# Sequence edits in a minibinder against a nucleotidyltransferase domain protein

The target was a polymerase beta nucleotidyltransferase domain-containing protein from Desulfurobacteriaceae.

Target sequence: MPLDLSIDREKEERFLEELRRIVLDLLNGKDCKVFLFGSRARGDYRRSSDADIAVEGLSEEEFKRFKRSLDELVEESFIPFTVDVVDLSRASDSLKEVVLKEGIEWK

Starting binder sequence: SIEEYLKILQKLAEIYPESEDKKEIIKLAMKYGYLAINELKRAKMISDKDYNRLLRYIEELPTLKDSDVPFRIDKIYNKVKKILKENQ

A model of the two together, with the target as the first chain:
Amino acid sequence: MPLDLSIDREKEERFLEELRRIVLDLLNGKDCKVFLFGSRARGDYRRSSDADIAVEGLSEEEFKRFKRSLDELVEESFIPFTVDVVDLSRASDSLKEVVLKEGIEWK
Amino acid sequence: SIEEYLKILQKLAEIYPESEDKKEIIKLAMKYGYLAINELKRAKMISDKDYNRLLRYIEELPTLKDSDVPFRIDKIYNKVKKILKENQ
Repeated sequence: MPLDLSIDREKEERFLEELRRIVLDLLNGKDCKVFLFGSRARGDYRRSSDADIAVEGLSEEEFKRFKRSLDELVEESFIPFTVDVVDLSRASDSLKEVVLKEGIEWK
Repeated sequence: SIEEYLKILQKLAEIYPESEDKKEIIKLAMKYGYLAINELKRAKMISDKDYNRLLRYIEELPTLKDSDVPFRIDKIYNKVKKILKENQ
């Protein structure tokens, strides 16, 4: 499949760095692991691709608070893509295998 | 349809950087942004909070620096697409 030539890769990396910063700030002091996975981790993303984030080691209540706070901060940012967050602690084995295979550890 | 409005928005973001008619692209992006969110409102698919947030995104388009415009159009597109998907 040909590369999407409308993608500004440098700007996309800056937005992904901004997302990473937001995530790490929200989880500062938490004993958890965070992974980027999916097309942005593989490098085959399209302009409209979500950013896929997995978090392991939060309680269910901590995860829900994190997700709500992240969604609000992303909405108020200049980040143009949507973010999908999964609770890896409660995820299926197949999803855990995907994250293990392609995940990039952020925390 | 909202799907048609979304296709137009996506195209406008794609062509904006190389266009000689950038003011016209901004006008069209605002037009199709308004059409999309007003149709969501008529269909009762969008909260007041999300409607007002999208309205702000749209109305800020003429105030953005050139390099930010296609990404704001993308943000409108992605948010409308997500709302539509959640109501299927």

All structures and effects described here were predicted by computation, and none was measured experimentally.

## 1. Binder positions 74 and 78

The first candidate changed Asp74 to Tyr and Asn78 to Tyr in helix 4. Against the parent sequence (the best design so far), the predicted effect was strongly negative. Asp74 had formed a salt bridge with target Arg47, and Asn78 a hydrogen bond to the backbone of target Pro80. The candidate could not be placed reliably on the target, perhaps because two bulky rings could not reproduce these short polar links.

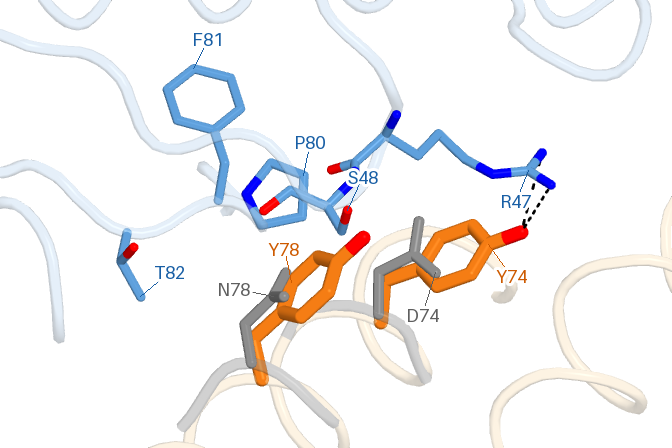
Asn78 to Tyr and Asp74 to Tyr, with old side chains in gray, new ones in orange and target residues, including Arg47 and Pro80, in blue. Only one of the repeated predictions is pictured each time, with dashes for its possible hydrogen bonds; the text follows the consensus of the predictions, so the two can differ.

## 2. Binder positions 56 and 79

Arg56 to Glu in helix 3 and Lys79 to Arg in helix 4 had a negative predicted effect. Arg79 preserved the lysine's salt bridge to target Glu75, but binder positions 56 and 53 both lost theirs to target Glu76. An added carboxylate probably suited this acidic stretch poorly.

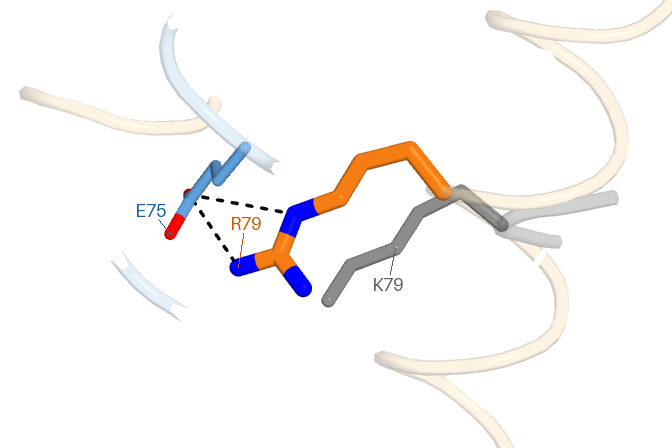
Lys79 to Arg beside target Glu75.

## 3. Binder positions 50 and 70

For Asp50 to Gly in helix 3 with Pro70 to Tyr in helix 4, the predicted effect was negative. Gly50 removed a like charge near target Glu75, while position 70 exchanged a marginal contact with target Arg47 for one with Asp8. These contacts did not explain the decline, although glycine may have destabilized its helix.

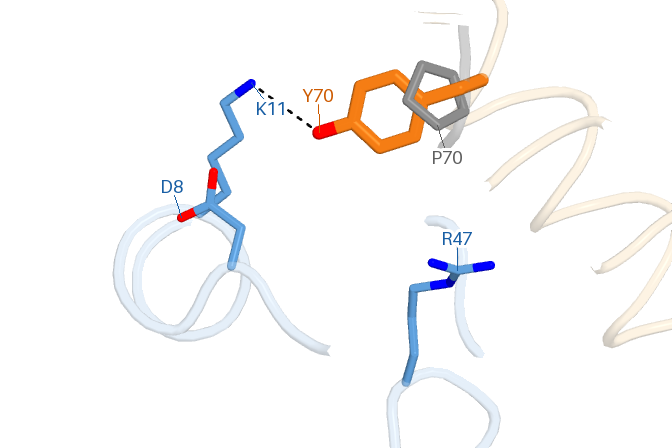
Pro70 to Tyr with target Asp8, Lys11 and Arg47.

## 4. Binder positions 72 and 75

Changing Arg72 to Glu and Lys75 to Glu in helix 4 gave a strongly negative predicted effect, with no dependable binding orientation. Arg72 had only grazed target Phe78, whereas Lys75 had hydrogen-bonded to the backbone of target Val74, Ser77 and Ile79. Glutamate cannot donate such bonds to carbonyl oxygens, making position 75 the likelier cause, though it was not tested alone.

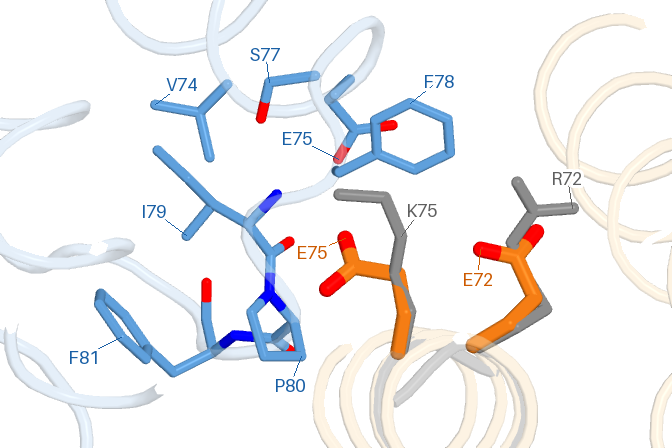
Lys75 to Glu and Arg72 to Glu, overlaid on the parent pose near target Val74, Ser77, Phe78 and Ile79.

## 5. Binder positions 56 and 71

This candidate combined Arg56 to Gln with Phe71 to His, and the predicted effect was strongly negative. In the parent sequence, Arg56 paired with target Glu76, and Phe71 in helix 4 rested against target Lys11, Phe15 and Pro80. The candidate's placement was uncertain. Both the lost charge and a more polar ring on a largely hydrophobic patch could have contributed.

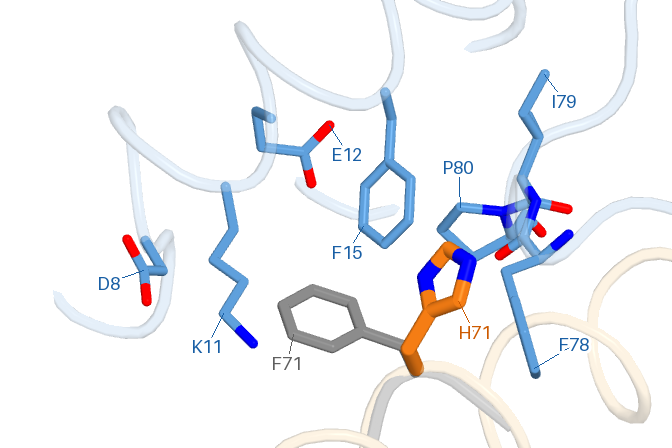
Phe71 to His, overlaid on the parent pose near target Lys11, Phe15 and Pro80.

## 6. Binder positions 57 and 78

Tyr57 to Leu in helix 3 and Asn78 to Phe produced a negative predicted effect. Their hydrogen bonds to the target backbone, at Glu75 and Pro80 respectively, disappeared. Leu57 instead lay against target Phe78, and the new phenylalanine only brushed target Ser48, Pro80 and Thr82.

The binder also shifted. Its Arg53 traded salt bridges with target Glu72 and Glu75 for backbone bonds at Glu76 and Ser77, and its Asp68 paired with target Lys11. These gains apparently did not offset the losses.

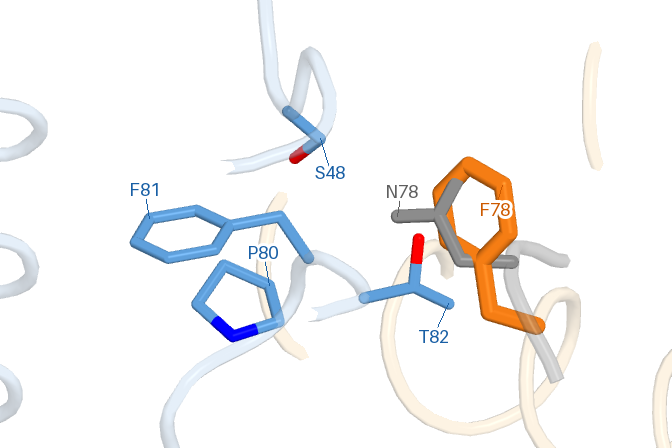
Asn78 to Phe with target Ser48, Pro80, Phe81 and Thr82.

## 7. Binder positions 50 and 74

With Asp50 to Asn and Asp74 to Gln, the predicted effect was strongly negative, and no reliable complex emerged. Neutralizing Asp50 should have eased repulsion from target Glu75, so the more plausible cause was removal of the charge that paired Asp74 with target Arg47. Candidate 1 was consistent with this reading.

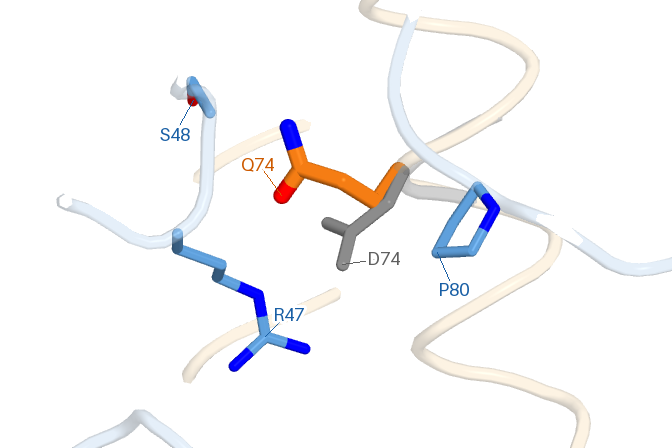
Asp74 to Gln, overlaid on the parent pose near target Arg47, Ser48 and Pro80.

## 8. Binder positions 14 and 67

Glu14 to Asp in helix 1 and Ser67 to Asp in helix 4 had a positive predicted effect, and both entered the parent sequence. Glu14 had scarcely reached target Ser6. The shorter Asp14 contacted target Leu5, hydrogen-bonded to the side chain and backbone of Ser6, and formed a salt bridge with Arg47. Position 67 stayed at the fringe of target Lys11, where a negative charge may also have helped.

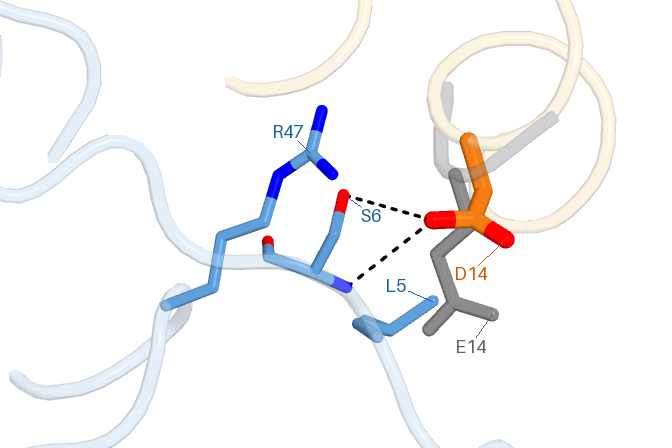
Glu14 to Asp with target Leu5, Ser6 and Arg47.

## 9. Binder positions 10 and 56

The next candidate carried Gln10 to Tyr in helix 1 and Arg56 to Lys. Its predicted effect was positive, and both edits were retained. Gln10 had leaned on target Leu5, whereas Tyr10 lay against target Arg47 and hydrogen-bonded to it through the binder backbone. Binder Asp74 also gained close contact with Arg47, although Lys75 lost its packing against target Glu75. Position 56 had no persistent contact in either this candidate or its parent sequence, suggesting that the benefit came from enclosing Arg47.

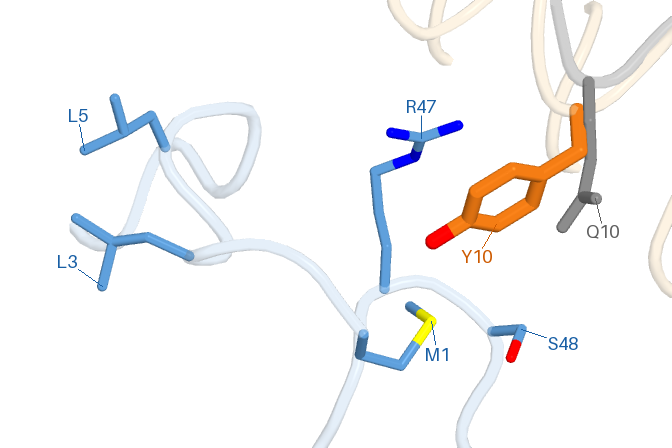
Gln10 to Tyr with target Leu5, Arg47 and Ser48.

## 10. Binder positions 53 and 64

Arg53 to Lys in helix 3 was paired with Leu64 to Ile in a loop, with a negative predicted effect. Position 53 exchanged packing against target Glu75 for a salt bridge to Glu76, and position 64 lost a faint contact with target Phe78. Binder Tyr57 also lost its hydrogen bond to Glu75, while binder Asp50 approached that like charge. Poorer accommodation of Glu75 may have outweighed the new bridge.

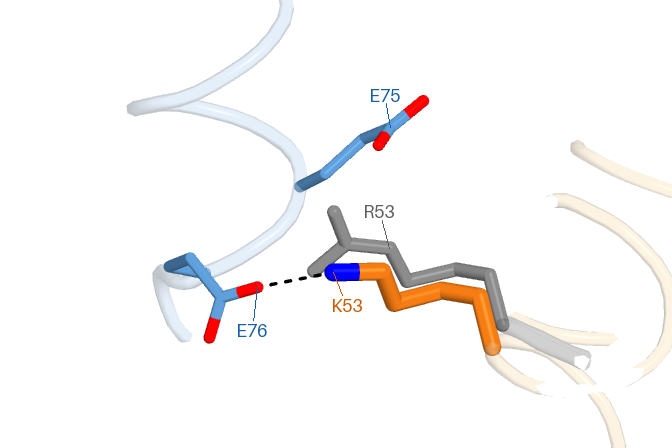
Arg53 to Lys with target Glu75 and Glu76.

## 11. Binder positions 21 and 71

The predicted effect of Asp21 to Lys and Phe71 to Pro was neutral, leaving the parent sequence unchanged. Loop position 21 made no lasting target contact in either form. Pro71 lost the contact with target Lys11 but kept those with Phe15 and Pro80, and binder Lys75 regained packing against target Glu75. Alongside candidate 5, this suggested that nonpolar character mattered more than aromaticity at position 71.

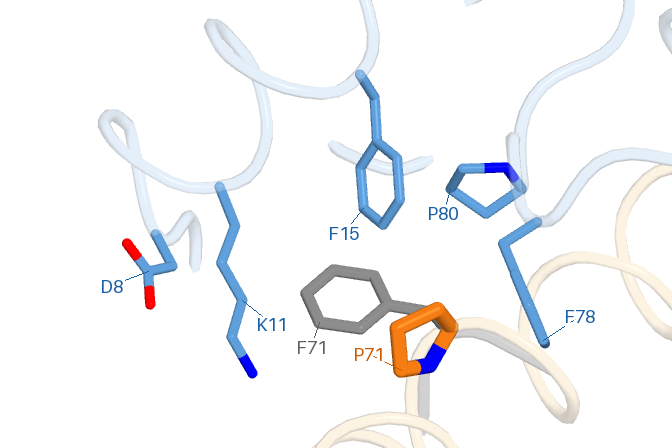
Phe71 to Pro with target Lys11, Phe15 and Pro80.

## 12. Binder positions 68 and 77

Asp68 to Leu and Tyr77 to His, both in helix 4, gave a positive predicted effect and were carried forward. Position 68 still rested on target Phe78, and position 77 still skimmed target Ser48. Binder Asn78 gained a hydrogen bond to the backbone of target Arg47, while binder Asp74 lost its packing against that residue. Near target Glu75, binder Tyr57 lost a hydrogen bond and Asp50 moved closer. Leucine is a natural partner for an aromatic ring, but these mixed changes did not identify the source of the gain.

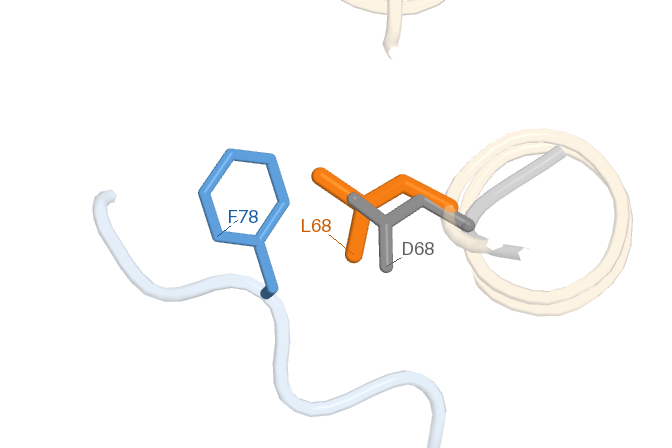
Asp68 to Leu beside target Phe78.

## 13. Binder positions 49 and 82

Changing Lys49 to Leu in helix 3 and Lys82 to Ile in helix 4 had a negative predicted effect. Leu49 gave up a salt bridge to target Glu72, and binder Arg53 lost its bridges to Glu72 and Glu75. Lys82 had lain along target Thr82, bonded to the Val83 backbone and paired with Asp84; isoleucine kept only a glancing contact with Thr82. Both acidic sites appeared to favor a long, positively charged partner.

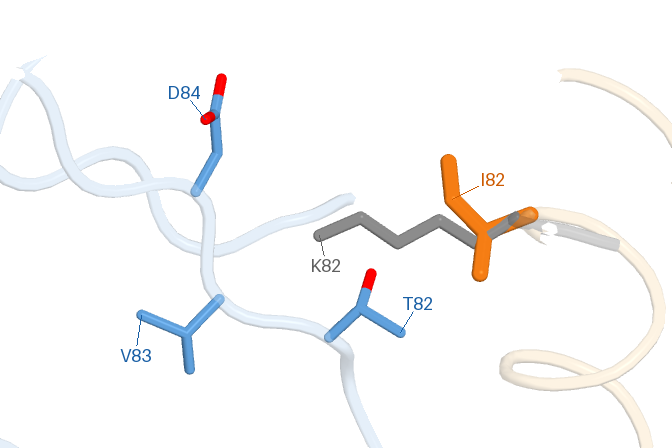
Lys82 to Ile with target Thr82, Val83 and Asp84.

## 14. Binder positions 13 and 78

For Ala13 to Val in helix 1 and Asn78 to Gly, the predicted effect was strongly negative. Glycine removed the hydrogen bonds to the backbone of target Arg47 and Pro80 and the contact with Ser48, leaving only slight contact with Thr82. Binder Val13 and Asp74 gained packing against Arg47, as did Leu64 against target Phe78. This apparently could not compensate for the missing amide or the flexibility of glycine.

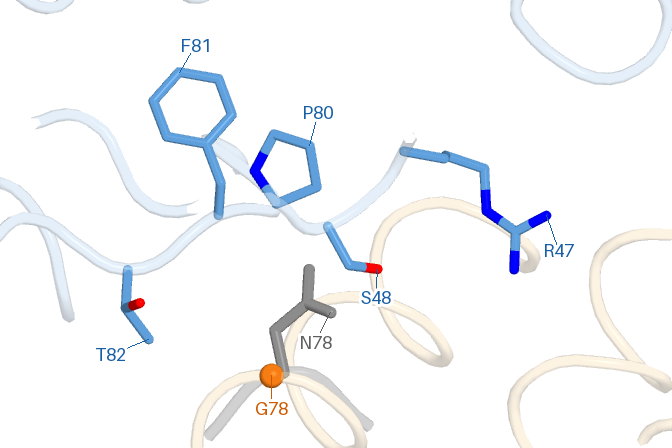
Asn78 to Gly with target Arg47, Ser48, Pro80 and Thr82.

## 15. Binder positions 13 and 82

Ala13 to Gly with Lys82 to Glu yielded a negative predicted effect. Position 13 remained peripheral to target Arg47, but binder Asn78 lost its bond to that residue's backbone. Glu82 stayed against target Thr82 without the links to Val83 and Asp84. As in candidate 13, the lysine's amino group seemed important, although a second edit again prevented firm attribution.

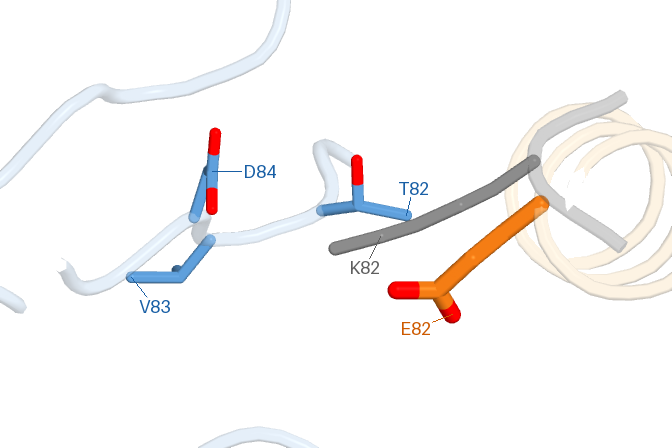
Lys82 to Glu with target Thr82, Val83 and Asp84.

## 16. Binder positions 14 and 68

Asp14 to Glu and Leu68 to Asp restored two starting residues. The predicted effect was negligible, and neither edit was adopted. Glu14 kept the salt bridge to target Arg47 and contacted Ser6, while Asp68 still met target Phe78. Binder Tyr57 regained a hydrogen bond to target Glu75, and binder Asp50 moved away from it. The gains in candidates 8 and 12 may therefore have depended on their companion edits or on sequence context.

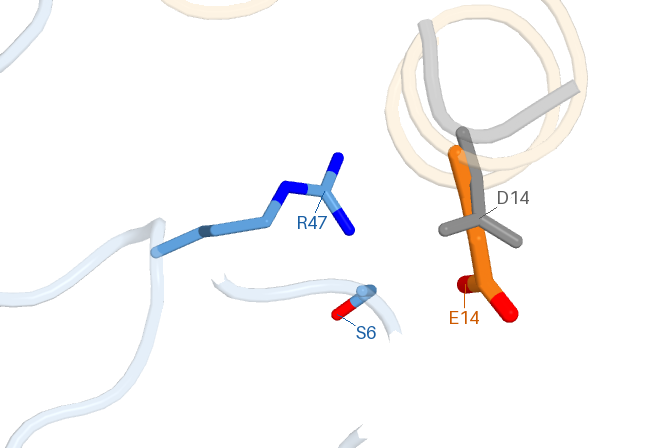
Asp14 to Glu with target Ser6 and Arg47.

## 17. Binder positions 10 and 78

Tyr10 to Gln and Asn78 to Leu had a strongly negative predicted effect. Gln10 hardly reached target Arg47, and Leu78 replaced the backbone hydrogen bonds with loose contacts around target Ser48 and Pro80 to Thr82. Binder Lys82 also disengaged from target Thr82, Val83 and Asp84. New contacts from binder Asp67, Phe71 and Asp74 to target Lys11, Arg47 and Ser48, respectively, seemed insufficient to replace this network.

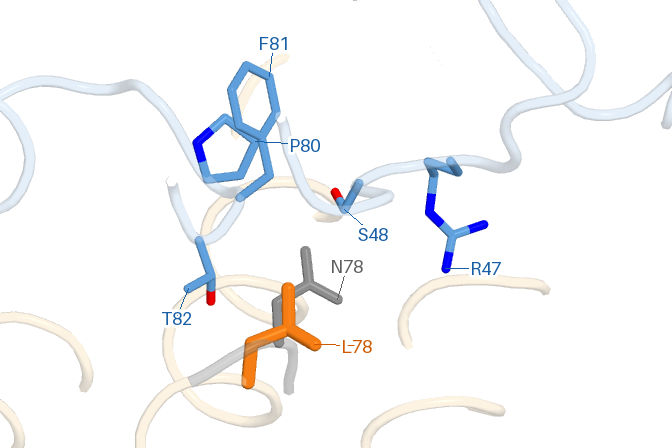
Asn78 to Leu with target Arg47, Ser48, Pro80 and Thr82.

## Final design and interface preferences

Candidate 12 was the best design, with a strongly positive predicted effect relative to the start and a confidently modelled interface. It carried Gln10 to Tyr, Glu14 to Asp, Arg56 to Lys, Ser67 to Asp, Asp68 to Leu and Tyr77 to His.

Final binder sequence: SIEEYLKILYKLADIYPESEDKKEIIKLAMKYGYLAINELKRAKMISDKDYNRLLKYIEELPTLKDDLVPFRIDKIHNKVKKILKENQ

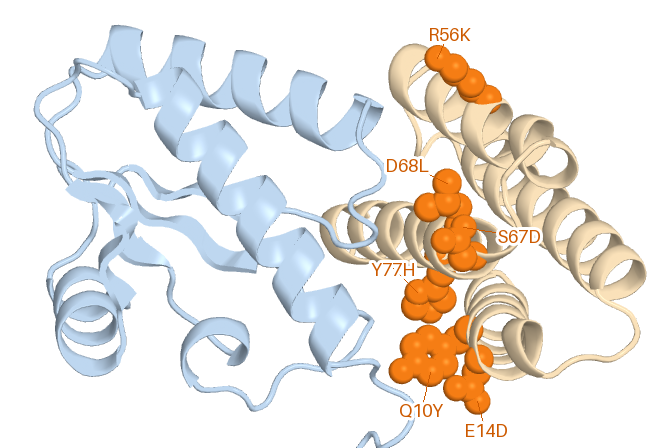
The final complex, with the target in pale blue, the binder in pale orange and side chains that differ from the start as orange spheres.

Because edits came in pairs, preferences at single positions remained inferences. The predictions favored an interface centered on binder helix 4, with Lys75 and Asn78 donating hydrogen bonds to the target backbone and Lys82 reaching target Val83 and Asp84. They also favored a nonpolar residue at position 71, either Phe or Pro, against target Phe15 and Pro80. Target Arg47 was best served by binder Asp74, Tyr10 and either acidic residue at position 14. Target Glu72, Glu75 and Glu76 were matched by the positive charges of binder Lys49, Arg53 and Lys79, supported by a hydrogen bond from Tyr57. Binder position 68 accepted Leu or Asp against target Phe78.

The predictions disfavored every candidate that replaced binder Asn78, whether with Tyr, Phe, Gly or Leu, and both that removed the charge of Asp74. They also argued against glutamate at binder positions 56, 75 and 82, histidine at 71, and hydrophobic replacements for the lysines at 49 and 82.